The site to be covered on this pyridoxamine 5'-phosphate oxidase putative domain-containing protein, from an Anaerolineales bacterium, poses a mixed chemical problem. Its loops present a tryptophan, an isoleucine and several prolines among charged residues, so a binder has to bury nonpolar surface while accommodating polar neighbours.

Target sequence: MLDHLRQRAVEALSSVHSVTLSTYGAAELQASSLPCEAVGLHLYLLLPIPSDHLLNLENHADVVVTTPLWQLRGTAVVLEAAACLPRLNLCHKPEAQWSRLVEIRPSQLNLRHPTKGGLIGWGFSETIDIDT

Starting minibinder, 67 residues: MQMEILSPNEILVTVNVFGEKVSFRVVYKNGELYVEVIKSEVKDKEFIELYPKRVHKRFSAAFKAAQ

A model of the two together, with the target as the first chain:
């Protein structure tokens, strides 16, 4: 991955404090808005233990994560409770006791660019492959 | 899903099941786990009976793995 593309991907992930997570599996299609924290090219989420996302992730790790400005495809890893990273702000929230920490590993990031000239309806997108 | 932390040992969770809200309380104290439906707009008796058991199972598995 070229350094400028990597830097743009890092900036996109770190530009948001919440995302929509989409999962599919035993609980069918699930989508939720969740707080997030980015470290480099990884995105971290707390999923409450009763969340149907956790049921889906047991057998299907592929996920989509969306914001108004970008969308990514990747895989989710549900981390062990002892792996909660001390430098993550999420791990210090009281919700962490009732949640599992999930690491999102992007493979493809699609950036949305607004329409130049203010035309209604059509922008364009740019794709960055992260795990080539 | 909304989660409110009532105390170190107790949460209130509200979920939306196709527009119908269900609220349940989870208590974990002295190694005991309780899940109780507080309010449900869902009227399906099978759901009301099975859902708290499913939630109980998920928390039991998560807390045993952490010990």
């Amino acid at each position: 991955m070229l350094d400028h593309l990597r830097q743009r991907a890092v900036e996109a992930l770190s530009s948001v404090h919440s995302v929509t997570l989409s999962t599919y599996g035993a609980a069918e299609l699930q989508a939720s808005s969740l707080p997030c924290e980015a470290v480099g090219l990884h995105l971290y989420l707390l999923l409450p233990i009763p969340s149907d996302h956790l049921l889906n992730l047991e057998n299907h790790a592929d996920v989509v994560v969306t914001t108004p400005l970008w969308q990514l495809r990747g895989t989710a890893v549900v981390l062990e409770a002892a792996a909660c990273l001390p430098r993550l702000n999420l791990c210090h929230k009281p919700e962490a006791q009732w949640s599992r920490l999930v690491e999102i590993r992007p493979s493809q990031l699609n950036l949305r660019h607004p329409t130049k000239g203010g035309l209604i309806g059509w922008g364009f997108s740019e794709t960055i492959d992260i795990d080539t | 899903m909304q989660m409110e932390i009532l105390s170190p040992n107790e949460i209130l969770v509200t979920v939306n099941v196709f527009g119908e809200k269900v609220s349940f309380r989870v208590v974990y104290k002295n190694g005991e786990l309780y899940v109780e439906v507080i309010k449900s707009e869902v009227k399906d008796k099978e759901f009301i009976e099975l859902y708290p058991k499913r939630v109980h199972k998920r928390f039991s598995a998560a807390f045993k793995a952490a010990q």

At the start, the binder's strands and helix surround target Trp98, and the helix also meets target Ile49 through Asp52. All structures here, and all gains, losses and ties, are computed estimates rather than measurements. Each step is compared with the reference, the best design so far.

Step 1 is N9D+Y28E+R58K. Binder Asn9 grazes target Trp98 and Tyr28 rests against it, while binder Arg58 forms a salt bridge with target Asp52 and hydrogen bonds to the backbone of Pro50 and Ser51. The variant is predicted to bind far worse. It yields no reliable pose, so the loss cannot be traced to any contact.

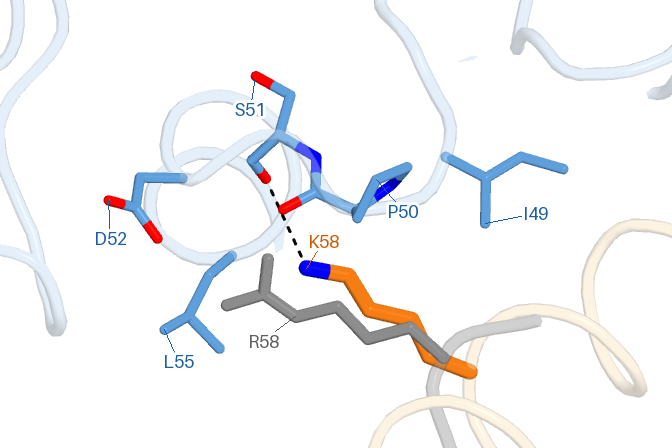
R58K beside target Ile49 through Asp52 and Leu55, with the old side chain gray, the new one orange and target residues blue. These views use one predicted model apiece and draw its polar contacts as dashes; a bond that most other predictions lack is treated as absent in the text.

Step 2 tries P8D+K57R+A61K. Binder Pro8 has a backbone hydrogen bond with target Gln97; Lys57 and Ala61 have no lasting target contact. The combination is predicted to improve binding and becomes the reference. Asp8 keeps the hydrogen bond, Arg57 stays unengaged, and Lys61 forms a salt bridge with target Glu58. That charge pair is a plausible cause, though it is not isolated.

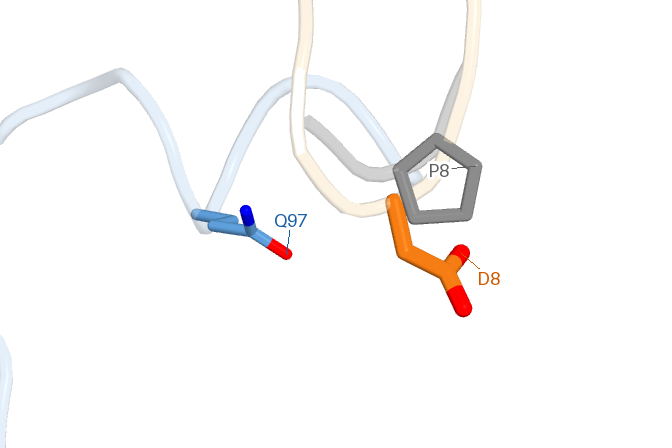
P8D with target Gln97.

In step 3, R54E reverses a charge on the binder helix that has no steady target partner. It outperforms the reference in silico and is carried forward. Glu54 has no partner either, but binder Ala62 gains a backbone hydrogen bond with target Arg100, and binder Phe63 reaches target Ile49. Binder Phe24 and Arg58 let go of target Pro50 and Ser51, respectively. The benefit may be indirect, through helix seating or overall charge.

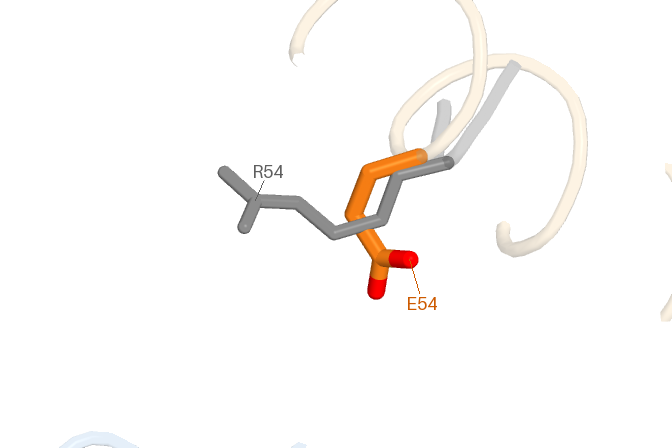
R54E, with no target residue near enough to show.

Step 4, Y28M+R58E, replaces the tyrosine on target Trp98 and the arginine that touches target Pro50, Asp52 and Leu55. This is expected to be a much weaker binder, and no dependable complex emerges. A carboxylate facing Asp52 could be repelled, but the lost aromatic ring may also matter.

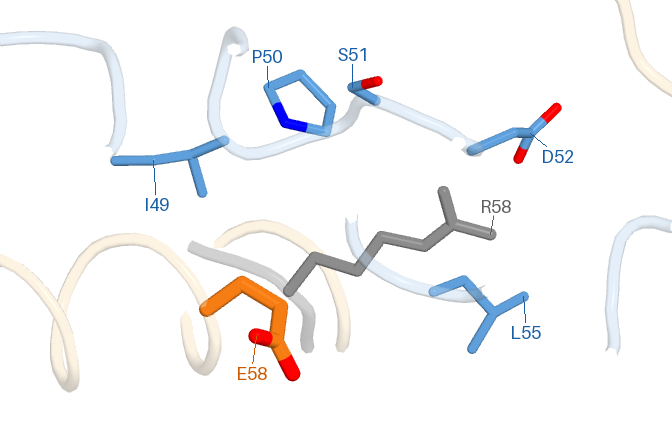
R58E near target Pro50, Asp52 and Leu55.

Step 5 makes I11P in the binder's second strand, where isoleucine lies against target Trp98. The mutation is predicted to be strongly deleterious. Pro11 still meets Trp98, but the surrounding contacts rearrange, with binder Met1 leaving target Pro48 and Ser51, and binder Met3 leaving target Glu95. Proline lacks an amide hydrogen and probably distorts the sheet.

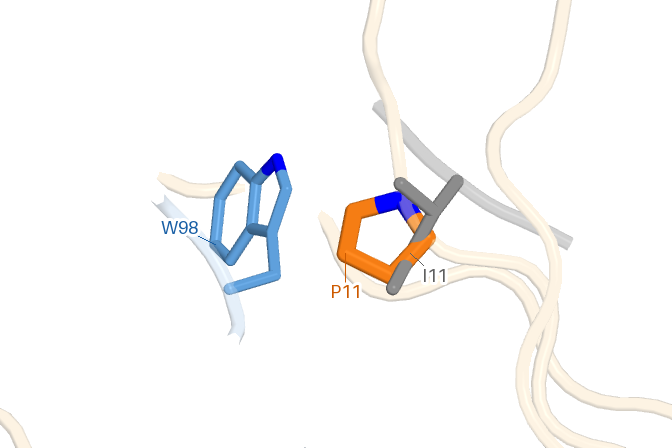
I11P beside target Trp98.

Step 6 is F59L, at a helix phenylalanine spanning target Ile49, Pro50 and Trp98. It is predicted to bind worse. Leu59 keeps Ile49 and Pro50 but loses Trp98, which suggests that the ring's reach is needed to join both nonpolar patches.

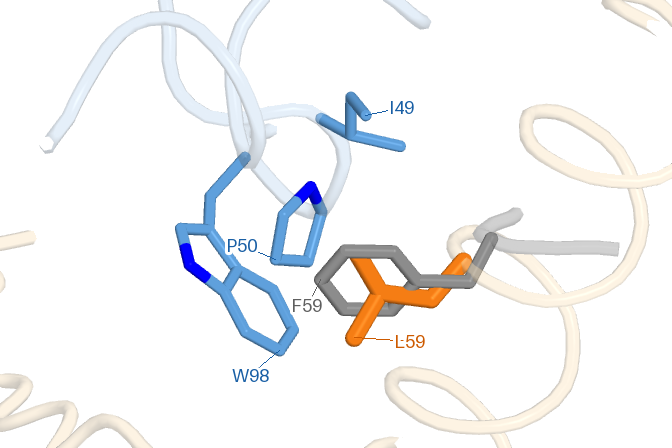
F59L among target Ile49, Pro50 and Trp98.

Step 7 combines E10V+K61R+A62Y. Binder Glu10 brushes target Trp98, Lys61 pairs with target Glu58, and Ala62 contacts target Ile49 and Arg100. The variant underperforms in silico. Val10 remains marginal and Arg61 keeps the salt bridge. Tyr62 lies against target Ile49, Leu54 and Arg100 but lacks the backbone hydrogen bond. Its bulk may prevent a close fit, although the three effects are not separated.

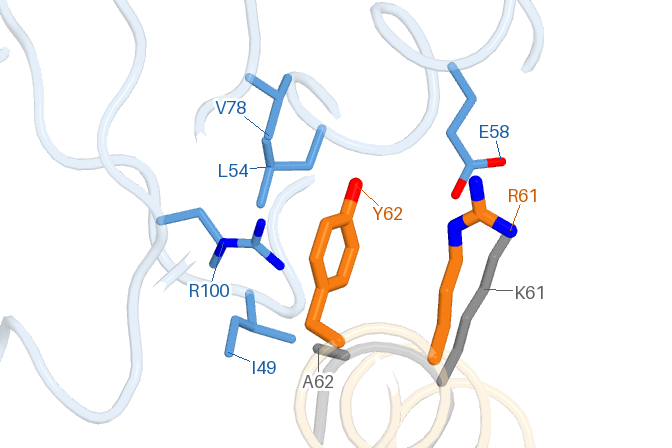
K61R+A62Y with target Ile49, Leu54, Glu58 and Arg100.

Step 8, R58T+A66E, changes the arginine paired with target Asp52 and an alanine that just reaches target Arg100. The pair is predicted to impair binding severely. Thr58 retains only packing against target Pro50, while Glu66 touches target Ala81 and forms a salt bridge with Arg100. The new bridge apparently cannot make up for the arginine's lost contacts.

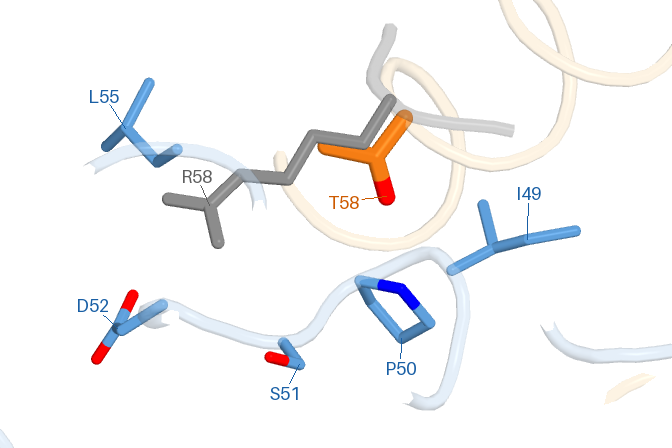
R58T near target Pro50, Asp52 and Leu55.

Step 9 introduces R58D+K61Y+F63L, replacing the partners of target Asp52 and Glu58 and a phenylalanine on target Ile49 and Trp98. Predicted binding is far worse, and the binder cannot be placed with confidence. Removing both positive charges opposite acidic residues is a likely contributor, possibly compounded by the smaller side chain at 63.

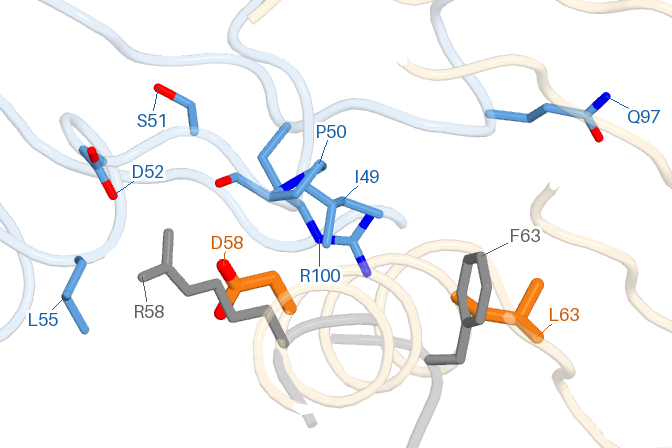
R58D+F63L laid onto the reference pose, with target residues including Ile49, Pro50, Asp52 and Arg100.

Step 10 is S60A+A65V, at binder positions without persistent target contacts. It is predicted to be beneficial and becomes the reference. Neither new residue engages the target, so contacts do not explain the gain. Alanine's greater helix propensity might steady the segment carrying binder Arg58 and Phe59.

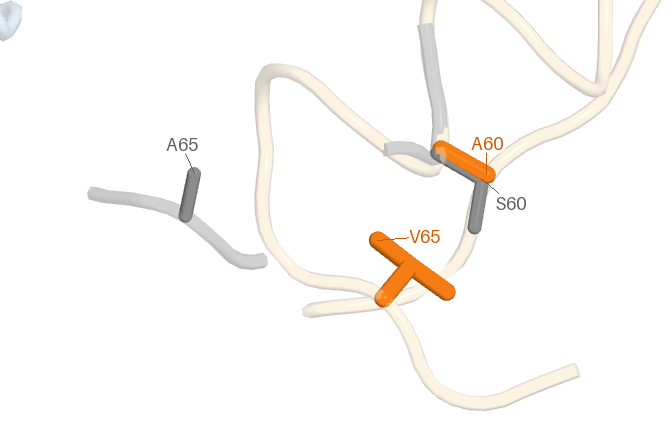
S60A+A65V, with the old binder laid onto the new pose and no target residue close enough to draw.

Step 11 applies V17Q+V22A to two binder strand valines that have no steady hold on the target. The result is predicted to be neutral, and the reference stands. The replacements also stay out of the interface, which probably explains the tolerance.

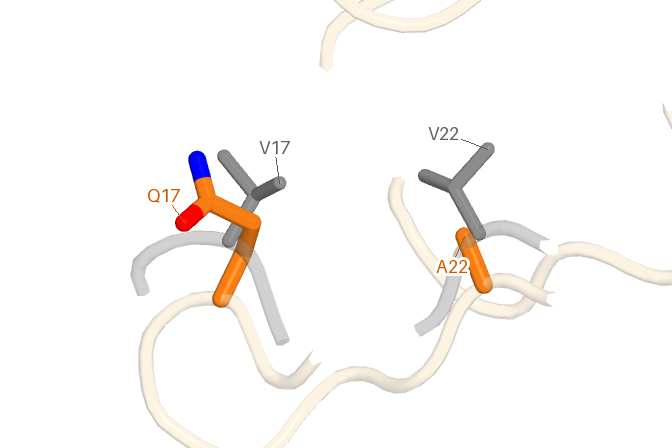
V17Q+V22A, with no target residue within drawing range.

In step 12, E10M+Y28V+F59I alters three binder residues around target Trp98: Glu10 at its fringe, and Tyr28 and Phe59 against it. The variant underperforms by a wide margin in silico. Met10 stays peripheral and Val28 still touches Trp98, but Ile59 holds only target Pro50. Binder Ile5 gains Trp98, while binder Asp8 loses its bond with target Gln97. Shorter reach at 59 would fit step 6, though the other mutations may contribute.

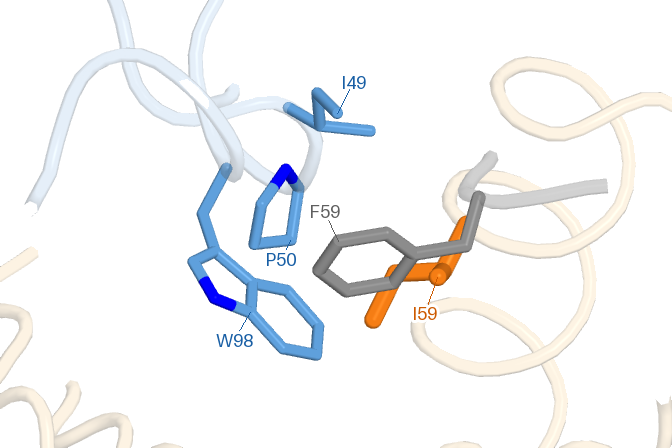
F59I among target Ile49, Pro50 and Trp98.

Step 13, M3R, replaces a methionine lying among target Pro48, Glu95 and Trp98. The design is expected to be a far weaker binder and has no trustworthy pose. Despite the nearby glutamate, this largely nonpolar niche probably cannot repay the cost of stripping water from arginine.

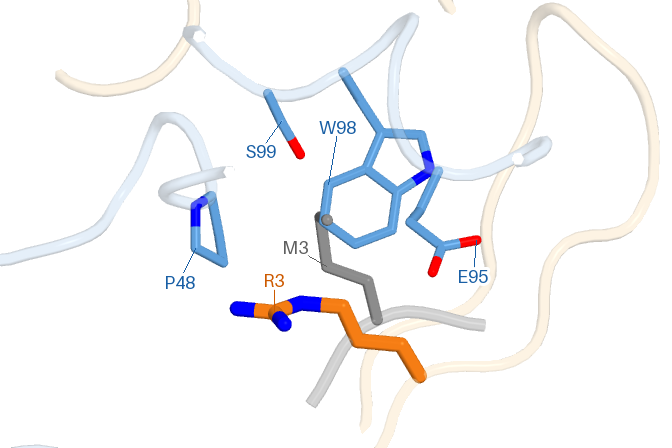
M3R with target Pro48, Glu95, Trp98 and Ser99.

Step 14 makes E10Q, at the glutamate that skims target Trp98. Predicted binding is about the same, and the mutation is not kept. Gln10 is equally peripheral, suggesting that the charge here matters little.

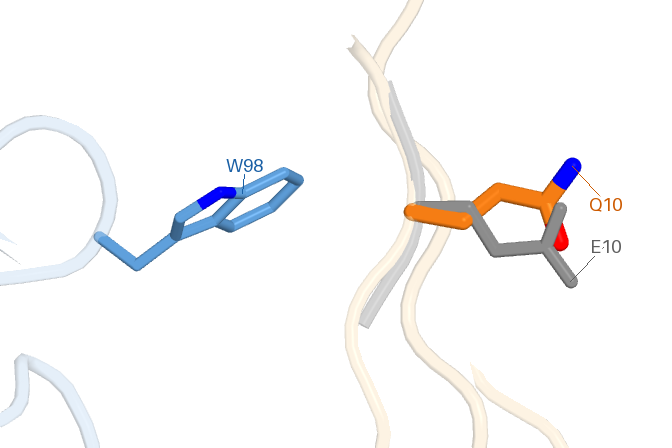
E10Q beside target Trp98.

Step 15 tries V42I at a binder loop position with no regular target contact. It performs about level with the reference in silico and is set aside. Ile42 also finds no partner, so the extra carbon presumably adds nothing to the interface.

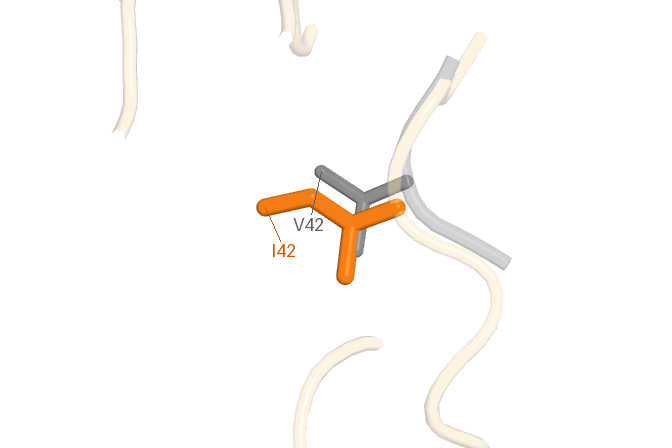
V42I, with no target residue nearby to show.

Step 16 is E10Y+I11V+R58K. Binder Glu10 borders target Trp98, Ile11 leans on it, and Arg58 engages target Pro50, Asp52 and Leu55. The set is predicted to be strongly deleterious. Tyr10 and Val11 keep their predecessors' contacts, and binder Ile5 gains Trp98. Lys58 preserves the salt bridge and hydrogen bond but loses Leu55. Lysine may be a poor substitute for the broad, flat guanidinium group, although a cost from the other mutations is possible.

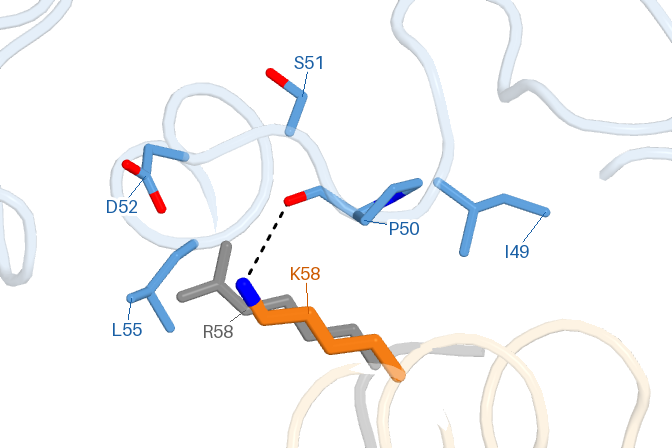
R58K near target Pro50, Asp52 and Leu55.

Step 17, I11V+K29L, shortens the same isoleucine on target Trp98 and replaces a lysine with no steady target contact. It is predicted to be neutral, leaving the reference in place. Val11 still rests on Trp98 and Leu29 stays unengaged. Valine suits a strand and seems tolerated, which points toward R58K or E10Y in step 16.

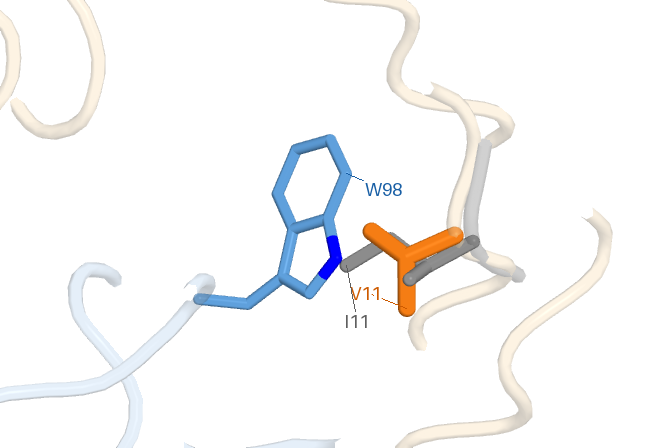
I11V beside target Trp98.

Step 18 tests Y28Q, at the tyrosine lying against target Trp98. The variant is predicted to bind worse. Gln28 makes only glancing contact, so a flexible polar side chain probably covers the indole less well than an aromatic ring.

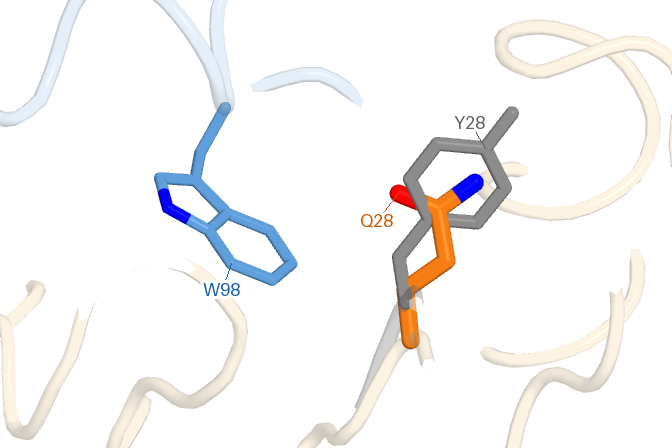
Y28Q beside target Trp98.

The best design is the reference from step 10, carrying P8D+R54E+K57R+S60A+A61K+A65V. It is predicted to bind far better than the start, and its interface is modelled with confidence.

Final sequence: MQMEILSDNEILVTVNVFGEKVSFRVVYKNGELYVEVIKSEVKDKEFIELYPKEVHRRFAKAFKVAQ

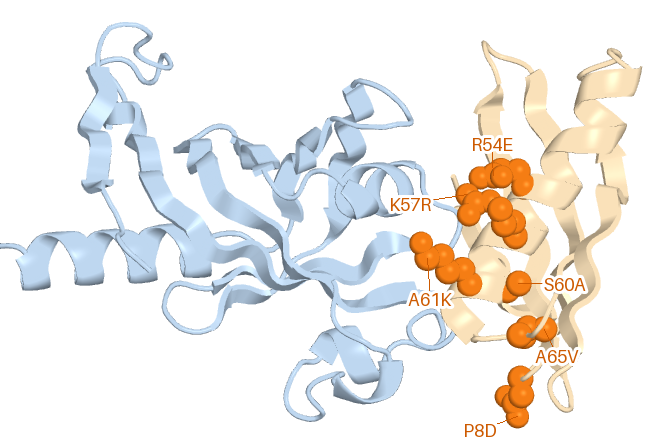
The final complex, with the target pale blue, the binder pale orange and side chains that differ from the start as orange spheres.

The predictions favor a nonpolar enclosure for target Trp98, built from binder Met3, Ile11, Val26, Tyr28, Phe59 and Phe63 and extending over target Pro48, Ile49 and Pro50. Single mutations support methionine at binder position 3 and aromatic rings at 28 and 59, while 11 appears to accept isoleucine or valine.

On the binder helix, they favor Arg58 facing target Asp52, Lys61 facing target Glu58, and a small residue at 62. These preferences rest on combined mutations, though every variant lacking Arg58 is predicted to bind far worse. Away from direct contact, binder Glu54 and the pairing of Ala60 with Val65 are also favored.

The changes to avoid, on these predictions, are arginine at binder position 3, proline at 11, glutamine at 28, a smaller aliphatic residue at 59, and giving up Arg58 for a salt bridge elsewhere.